Shaping a nanobody against a DUF2922 protein

A tyrosine sits on a loop of the target, a DUF2922 domain-containing protein from Lactobacillaceae, beside a patch of hydrophobic side chains from its strands and helices. The binder is a nanobody directed at this site. Every structure here is a model, and every effect on binding comes from calculation, not experiment.

Target sequence: MKHLELIYRNSDSKLTTLRLTYAQENLTEAATKKAMQDIAALKMFDNNGVNPYVEPVAARYVETNTDPIFDTRSAS

Starting nanobody: QVQLVETGGGLVQPGGSLRLSCTASGFSSSVFLATWYRQAPGKQRELVAVILDDTKRANYTDSVRGRFTISRDNTKNMVYLQMNSLKPEDTAVYYCNVFGGESWGQGTQVTVSS

A model of the two together, with the target as the first chain:
Amino acid sequence: MKHLELIYRNSDSKLTTLRLTYAQENLTEAATKKAMQDIAALKMFDNNGVNPYVEPVAARYVETNTDPIFDTRSAS
Amino acid sequence: QVQLVETGGGLVQPGGSLRLSCTASGFSSSVFLATWYRQAPGKQRELVAVILDDTKRANYTDSVRGRFTISRDNTKNMVYLQMNSLKPEDTAVYYCNVFGGESWGQGTQVTVSS
Repeated sequence: MKHLELIYRNSDSKLTTLRLTYAQENLTEAATKKAMQDIAALKMFDNNGVNPYVEPVAARYVETNTDPIFDTRSAS
Repeated sequence: QVQLVETGGGLVQPGGSLRLSCTASGFSSSVFLATWYRQAPGKQRELVAVILDDTKRANYTDSVRGRFTISRDNTKNMVYLQMNSLKPEDTAVYYCNVFGGESWGQGTQVTVSS
């Protein structure tokens, strides 16, 4: 399963990750940065008064593959 | 290829309401970050509302907070923008998109005029 991770620096200068399970492939750097900046401009705040999405730092696709050795839940 | 079709715009009096719809196709998943932007004549396109797939939280630009509501129907890949208490400054072409979307639909015109 592939998902998108958007890495921001929050309003306390710490890293925060926004995870999106949607995976539009072949995102460009420019489109990704622009979208991240647009989200930051909304100035969202969490329950602690911290804005988690202030400065875009990185964006990446993350994919996890599983090669099972054995799984007793599977029908054979 | 993500494809986006916006509908529901029209002419409305100040204080009126409209509900915009966005049909999104080309996704492999029904869970996504969805956005509404708007562009008034002579101005740059601005983000108006976002709905996050991870938290199902929504947020809005200050000028529409409390008046607009973004929502979605994951079973149909539909995104909505309910616009209440419309003002003349809300006049614009409204576009939906997804995070980092490379193409834009034609948008739907909203005109608020007495």

Numbering is sequential along each chain, not an antibody scheme. Edits are always in the binder, and contact partners are the target's unless stated otherwise. Initially, the binder's CDR1 loop touches Leu20 and Tyr22, CDR2 reaches from Leu18 to Met44, and its framework meets helical Asp38 and Leu42. Its Phe99, in CDR3, lies among Leu4, Leu6, Leu20, Ala35 and Ile39. Each variant is compared with the parent, the best design so far.

Q: What follows from changing phenylalanine 32 to glutamate, aspartate 54 to lysine and asparagine 59 to aspartate? The phenylalanine rests on Tyr22, position 54 has no steady partner, and the asparagine touches Met44.

A: Predicted binding is stronger, and this becomes the parent. The binder's Glu32 contacts Leu20 and Tyr22 and hydrogen-bonds to Thr21, its Asp59 bonds to the Phe45 backbone, and its Lys54 grazes Thr21. Loop edges offering hydrogen bonds plausibly suit these polar groups, though no edit can be credited alone.

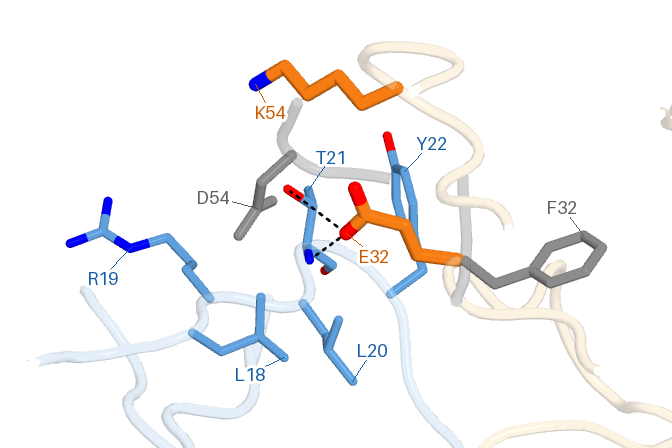
Phenylalanine 32 to glutamate and aspartate 54 to lysine near target Leu20, Thr21 and Tyr22, with old side chains gray, new ones orange and target residues blue. Dashes in these pictures mark polar contacts in a single prediction; the description keeps to bonds found in a majority of the models.

Q: How does the design fare with valine 31 to glutamine, glutamate 32 to tryptophan and glutamate 102 to histidine? These residues respectively brush Tyr22 through Gln24, bond to Thr21 and touch Ala31.

A: The edits are expected to hurt, and the model finds no reliable placement. Tryptophan cannot reproduce a carboxylate's hydrogen bonds, which may contribute.

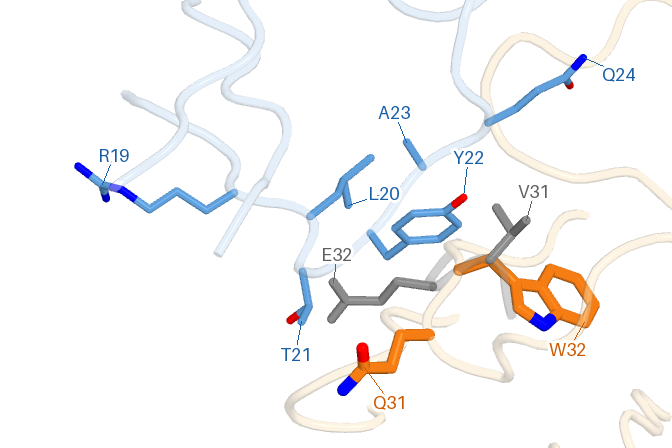
Glutamate 32 to tryptophan and valine 31 to glutamine beside target Thr21, Tyr22 and Gln24.

Q: What about leucine 33 to serine, phenylalanine 99 to asparagine, glycine 100 to proline and glutamate 102 to threonine? The leucine meets Leu20, the phenylalanine fills the hydrophobic pocket, and the others lie by Ala31.

A: The modelled interface deteriorates sharply, with no dependable pose. Smaller, polar residues at 33 and 99 probably leave the target's leucines poorly covered.

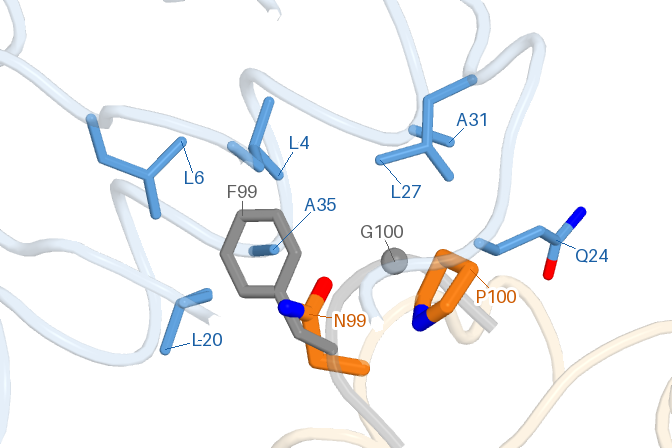
Phenylalanine 99 to asparagine and glycine 100 to proline by target Leu4, Leu6, Leu20 and Leu27.

Q: Serine 30 to leucine, alanine 58 to tyrosine and glycine 100 to aspartate replace residues that just graze Tyr22, Phe45 and the Leu27 region, respectively. What results?

A: Predicted binding is weaker, and the binder's position becomes uncertain. Light contact need not mean spare room, and aspartate may fit badly beside nonpolar Leu27 and Ala35.

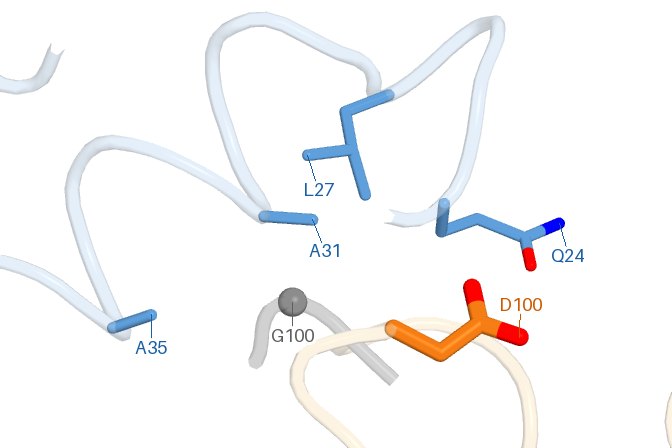
Glycine 100 to aspartate near target Gln24, Leu27, Ala31 and Ala35.

Q: What happens with leucine 33 to isoleucine, threonine 55 to glutamate and glycine 101 to leucine? Position 33 touches Leu20, 55 has no lasting contact, and 101 skims Gln24.

A: The modelled interface improves greatly, giving a new parent. The pose shifts: the binder's Ile33 spans Leu18 and Leu20, its Glu55 reaches Leu18, and its Leu101 meets Tyr22, which its Glu32 releases. Broader coverage of the strand leucines is a likely contributor.

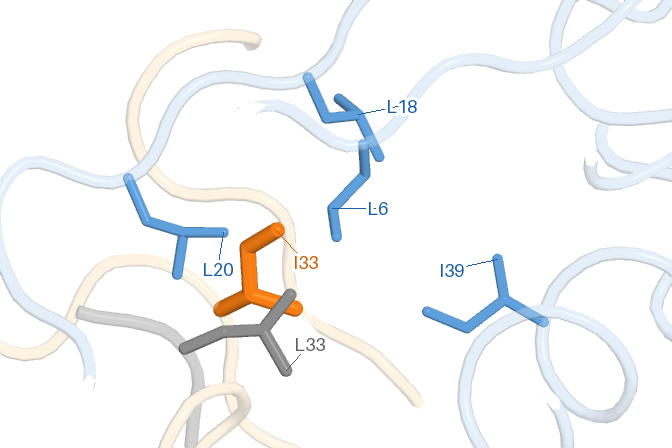
Leucine 33 to isoleucine with target Leu6, Leu18, Leu20 and Ile39.

Q: Now take lysine 54 to histidine, phenylalanine 99 to isoleucine, glycine 100 to phenylalanine and glutamate 102 to leucine. The lysine bonds to Thr21 and the Arg19 backbone, the phenylalanine occupies the pocket, the glycine bonds to Gln24, and the glutamate to Gln24 and Thr28. What is the effect?

A: Predicted binding is much weaker, and no convincing complex forms. Hydrophobicity alone may not suffice: isoleucine lacks the ring's reach, and leucine's side chain cannot hydrogen-bond.

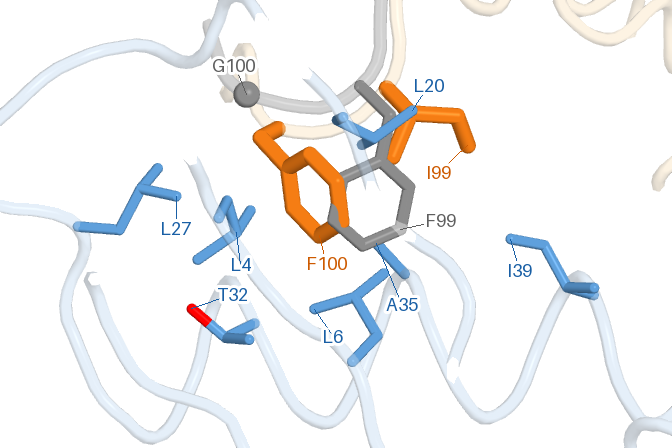
Phenylalanine 99 to isoleucine and glycine 100 to phenylalanine among target Leu4, Leu6, Leu20 and Ile39.

Q: What comes of lysine 56 to glycine, aspartate 59 to asparagine, leucine 101 to isoleucine and glutamate 102 to asparagine? The lysine has no steady partner, while the others engage Met44, Tyr22 and Thr28, respectively.

A: This set is expected to hurt badly. Without a trustworthy pose, contacts cannot explain why such mostly mild edits cost so much.

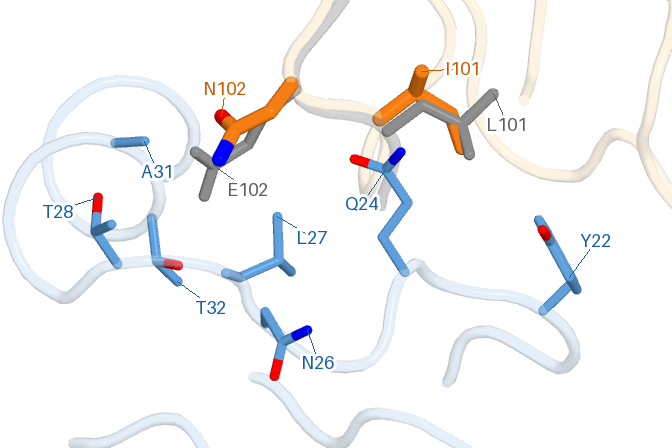
Glutamate 102 to asparagine and leucine 101 to isoleucine near target Tyr22, Gln24 and Thr28.

Q: Consider serine 29 to proline, aspartate 59 to isoleucine, leucine 101 to phenylalanine and glutamate 102 to aspartate. Positions 29 and 101 touch Tyr22, 59 touches Met44, and 102 stretches from Gln24 to Ala31. How does it do?

A: The modelled interface deteriorates. The proline keeps Tyr22, the isoleucine adds Leu42, and the phenylalanine covers Tyr22 through Gln24. The aspartate, however, retains only the backbone bond to Gln24, probably being too short to reach further, and the binder's Val50 loses Ile39 and Met44.

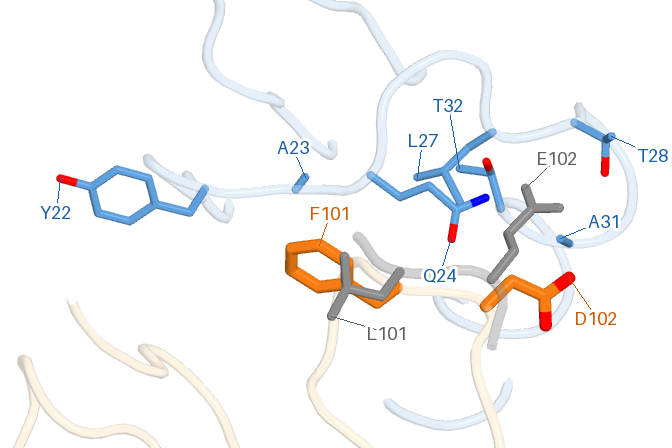
Glutamate 102 to aspartate and leucine 101 to phenylalanine beside target Tyr22, Gln24 and Thr28.

Q: What do arginine 57 to glycine, aspartate 59 to glutamate, glycine 100 to alanine and leucine 101 to glutamate do? The first two contact Met44, the arginine also bonding to the backbone there, while the glycine bonds to Gln24 and the leucine touches Tyr22.

A: Predicted binding is far weaker. In a shifted pose, position 57 loses its partners, though 59 keeps Met44. The alanine exchanges the Gln24 bond for contact with Leu27 and Ala31, and 101 leaves Tyr22 to bond with Gln24. Even a methyl at 100 may displace CDR3.

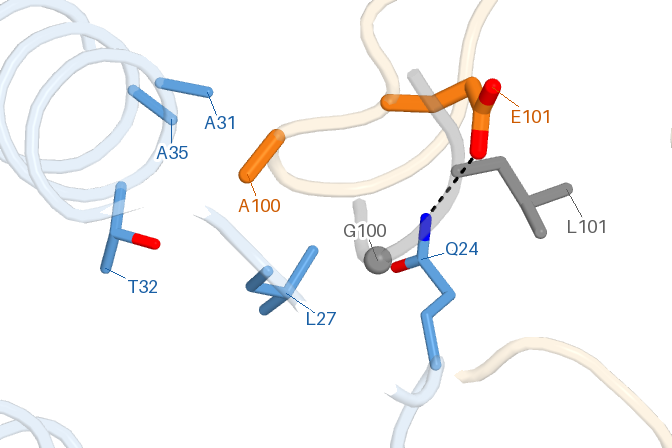
Glycine 100 to alanine and leucine 101 to glutamate near target Gln24, Leu27 and Ala31, with the old binder laid onto the new pose.

Q: How about serine 29 to glycine, leucine 52 to methionine, aspartate 53 to isoleucine and glutamate 102 to histidine? The serine touches Tyr22, the leucine meets Leu18, Met44 and Tyr53, the aspartate has no steady partner, and the glutamate bonds to Gln24 and Thr28.

A: The edits are expected to help, and all pass into a new parent. The methionine keeps the same partners, the glycine only brushes Tyr22, and the isoleucine stays unengaged. The histidine holds Gln24 and Leu27 and bonds to the Glu25 backbone instead of Thr28, while the binder's Glu32 regains Tyr22. A better fit along this loop may be responsible. Histidine 102 also appeared in an earlier losing variant, so its value may depend on context.

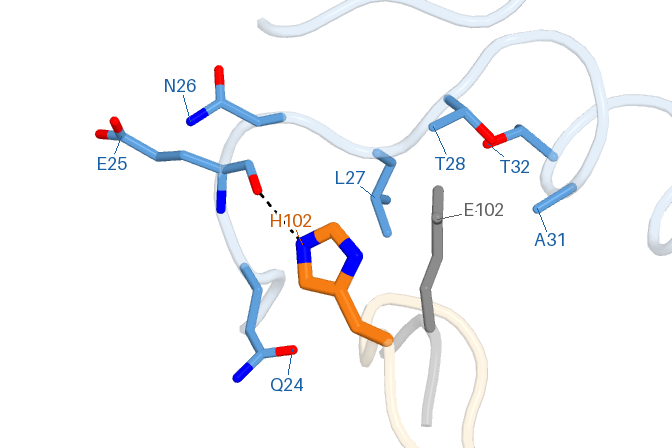
Glutamate 102 to histidine with target Gln24, Glu25, Leu27 and Thr28.

Q: What is the result of phenylalanine 27 to tryptophan, glutamate 32 to phenylalanine and histidine 102 to tyrosine? They respectively touch Tyr22, bond to Thr21 and Tyr22, and bond to Gln24 and Glu25.

A: The modelled interface deteriorates severely. The binder moves, and its Tyr37 loses Asp38. The new tryptophan and tyrosine both touch Tyr22, but position 32 now meets only Leu18. Aromatic packing apparently cannot replace the lost hydrogen bonds.

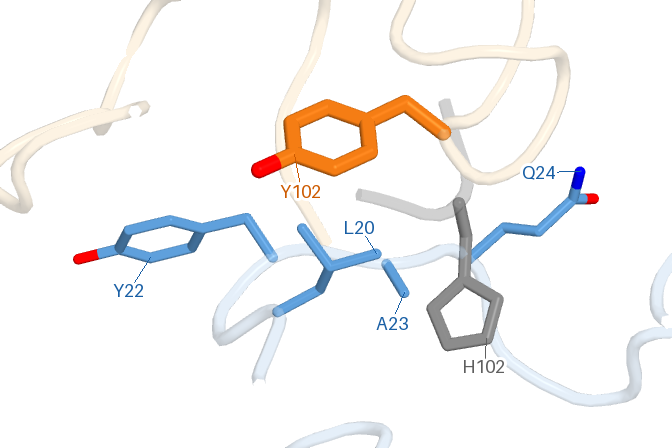
Histidine 102 to tyrosine near target Tyr22, Ala23 and Gln24, with the old binder laid onto the new pose.

Q: What happens after phenylalanine 27 to tyrosine, phenylalanine 99 to proline, glycine 100 to aspartate and leucine 101 to glutamate? Position 27 meets Tyr22, 99 meets Leu6, Ala35 and Ile39, and the other two meet Gln24.

A: Predicted binding is much weaker, and no pose is credible. Proline probably leaves the pocket unfilled while the acids bring charge to its rim.

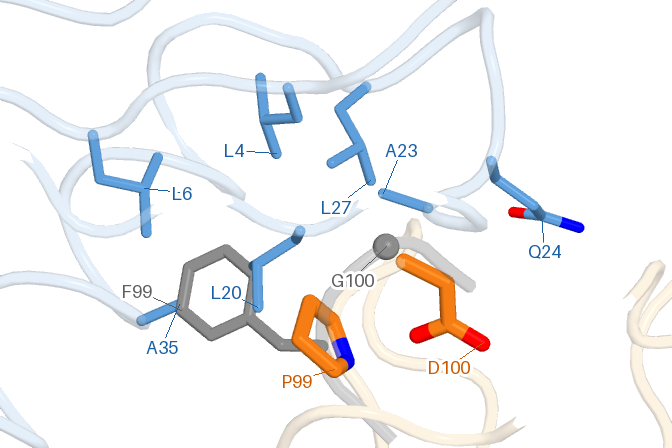
Phenylalanine 99 to proline and glycine 100 to aspartate by target Leu6, Gln24 and Ala35.

Q: Take valine 50 to glutamate, lysine 54 to arginine and leucine 101 to isoleucine. The valine lies against Ile39, Leu42 and Met44, the lysine bonds to Arg19 and Thr21, and the leucine touches Gln24. What follows?

A: These are expected to hurt greatly, and the model cannot settle on a placement. Burying a carboxylate among hydrophobic residues, near acidic Asp38, is the likeliest cost.

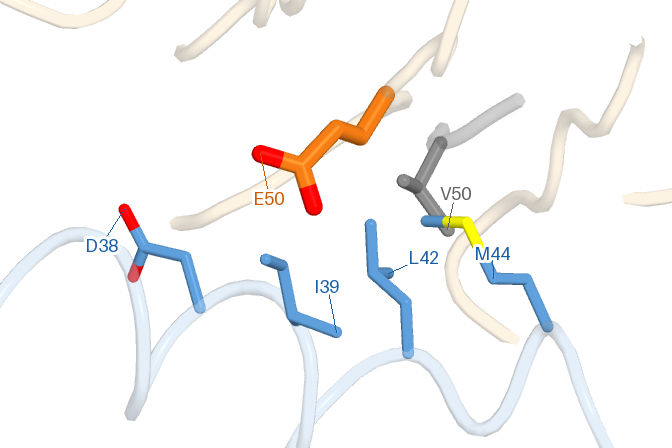
Valine 50 to glutamate facing target Asp38, Ile39, Leu42 and Met44.

Q: What of arginine 57 to glutamate, aspartate 59 to tyrosine and leucine 101 to phenylalanine? They touch Met44 and Asp46, Met44, and Gln24, respectively.

A: Predicted binding is weaker. The tyrosine keeps Met44 and the phenylalanine spreads over Tyr22 through Gln24, but the binder's Phe27 loses Tyr22 and its His102 loses the Glu25 bond. The glutamate finds no steady partner, perhaps repelled by Asp46.

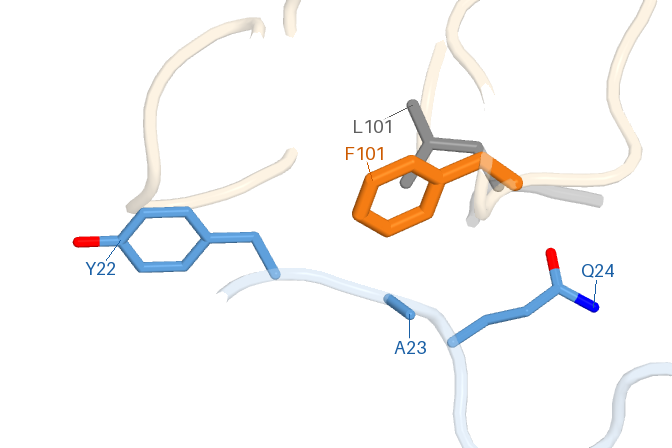
Leucine 101 to phenylalanine against target Tyr22, Ala23 and Gln24.

Q: How do glycine 29 to phenylalanine, serine 30 to proline and aspartate 59 to asparagine fare? The glycine skims Tyr22, the serine rests on it, and the aspartate touches Met44.

A: The modelled interface deteriorates markedly. The asparagine keeps Met44, but the pose shifts and binder positions 29, 30 and 32 all leave Tyr22. Added bulk and rigidity may have reshaped CDR1.

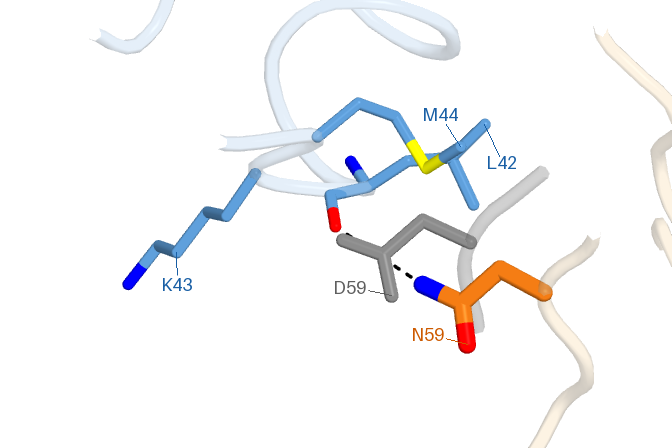
Aspartate 59 to asparagine near target Leu42, Lys43 and Met44.

Q: What results from serine 30 to arginine, arginine 57 to serine and glycine 100 to serine? Their present partners are Tyr22, Met44 with Asp46, and the Gln24 backbone, respectively.

A: The combination is expected to hurt. Position 30 keeps Tyr22, and 100 adds a bond to its backbone, but 57 loses Asp46 and scarcely reaches Met44. The binder's His102 also loses its Glu25 bond. These losses seem to outweigh the gain.

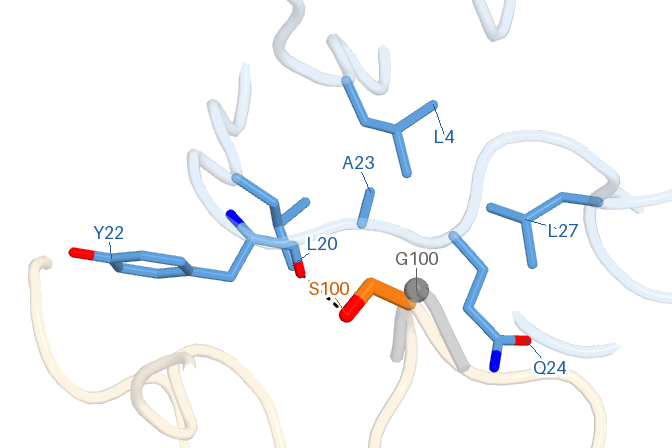
Glycine 100 to serine beside target Tyr22, Ala23 and Gln24.

The best design overall is the parent formed when methionine 52 and histidine 102 came in, and it carries all three accepted sets of edits. Its modelled interface is confident, and its predicted binding is far stronger than the starting nanobody's.

Final nanobody: QVQLVETGGGLVQPGGSLRLSCTASGFSGSVEIATWYRQAPGKQRELVAVIMIKEKRADYTDSVRGRFTISRDNTKNMVYLQMNSLKPEDTAVYYCNVFGLHSWGQGTQVTVSS

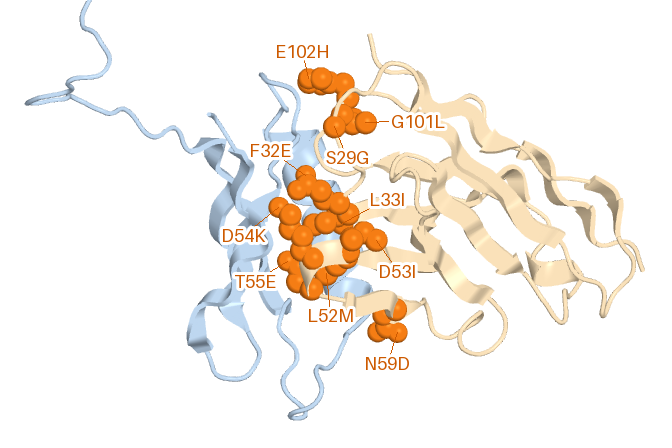
The whole final complex, with the target pale blue, the binder pale orange and side chains that differ from the start as orange spheres.

Because edits always came in groups, the preferences at single positions are inferences. The predictions favor a hydrophobic center: the binder's Phe99 against Leu6, Ala35 and Ile39, its Ile33 and Met52 at the strand leucines, and its Leu47 and Val50 against Ile39 and Leu42.

Around that center, they favor hydrogen bonds from the binder's Glu32 and Lys54 to the stretch from Arg19 to Tyr22, its Tyr37 to Asp38, and its Gly100 and His102 to Gln24 and Glu25. They also favor keeping the binder's Phe27 on Tyr22, its Leu101 by Gln24, its Asp59 by Met44 and its long, positive Arg57 beside Asp46.

Variants are predicted to do worse when they remove the ring at binder position 99, add any tested side chain at 100, or put charge at 50, an aromatic at 32 or a shorter residue at 57. Extra contacts appear to be of little use when they displace existing ones.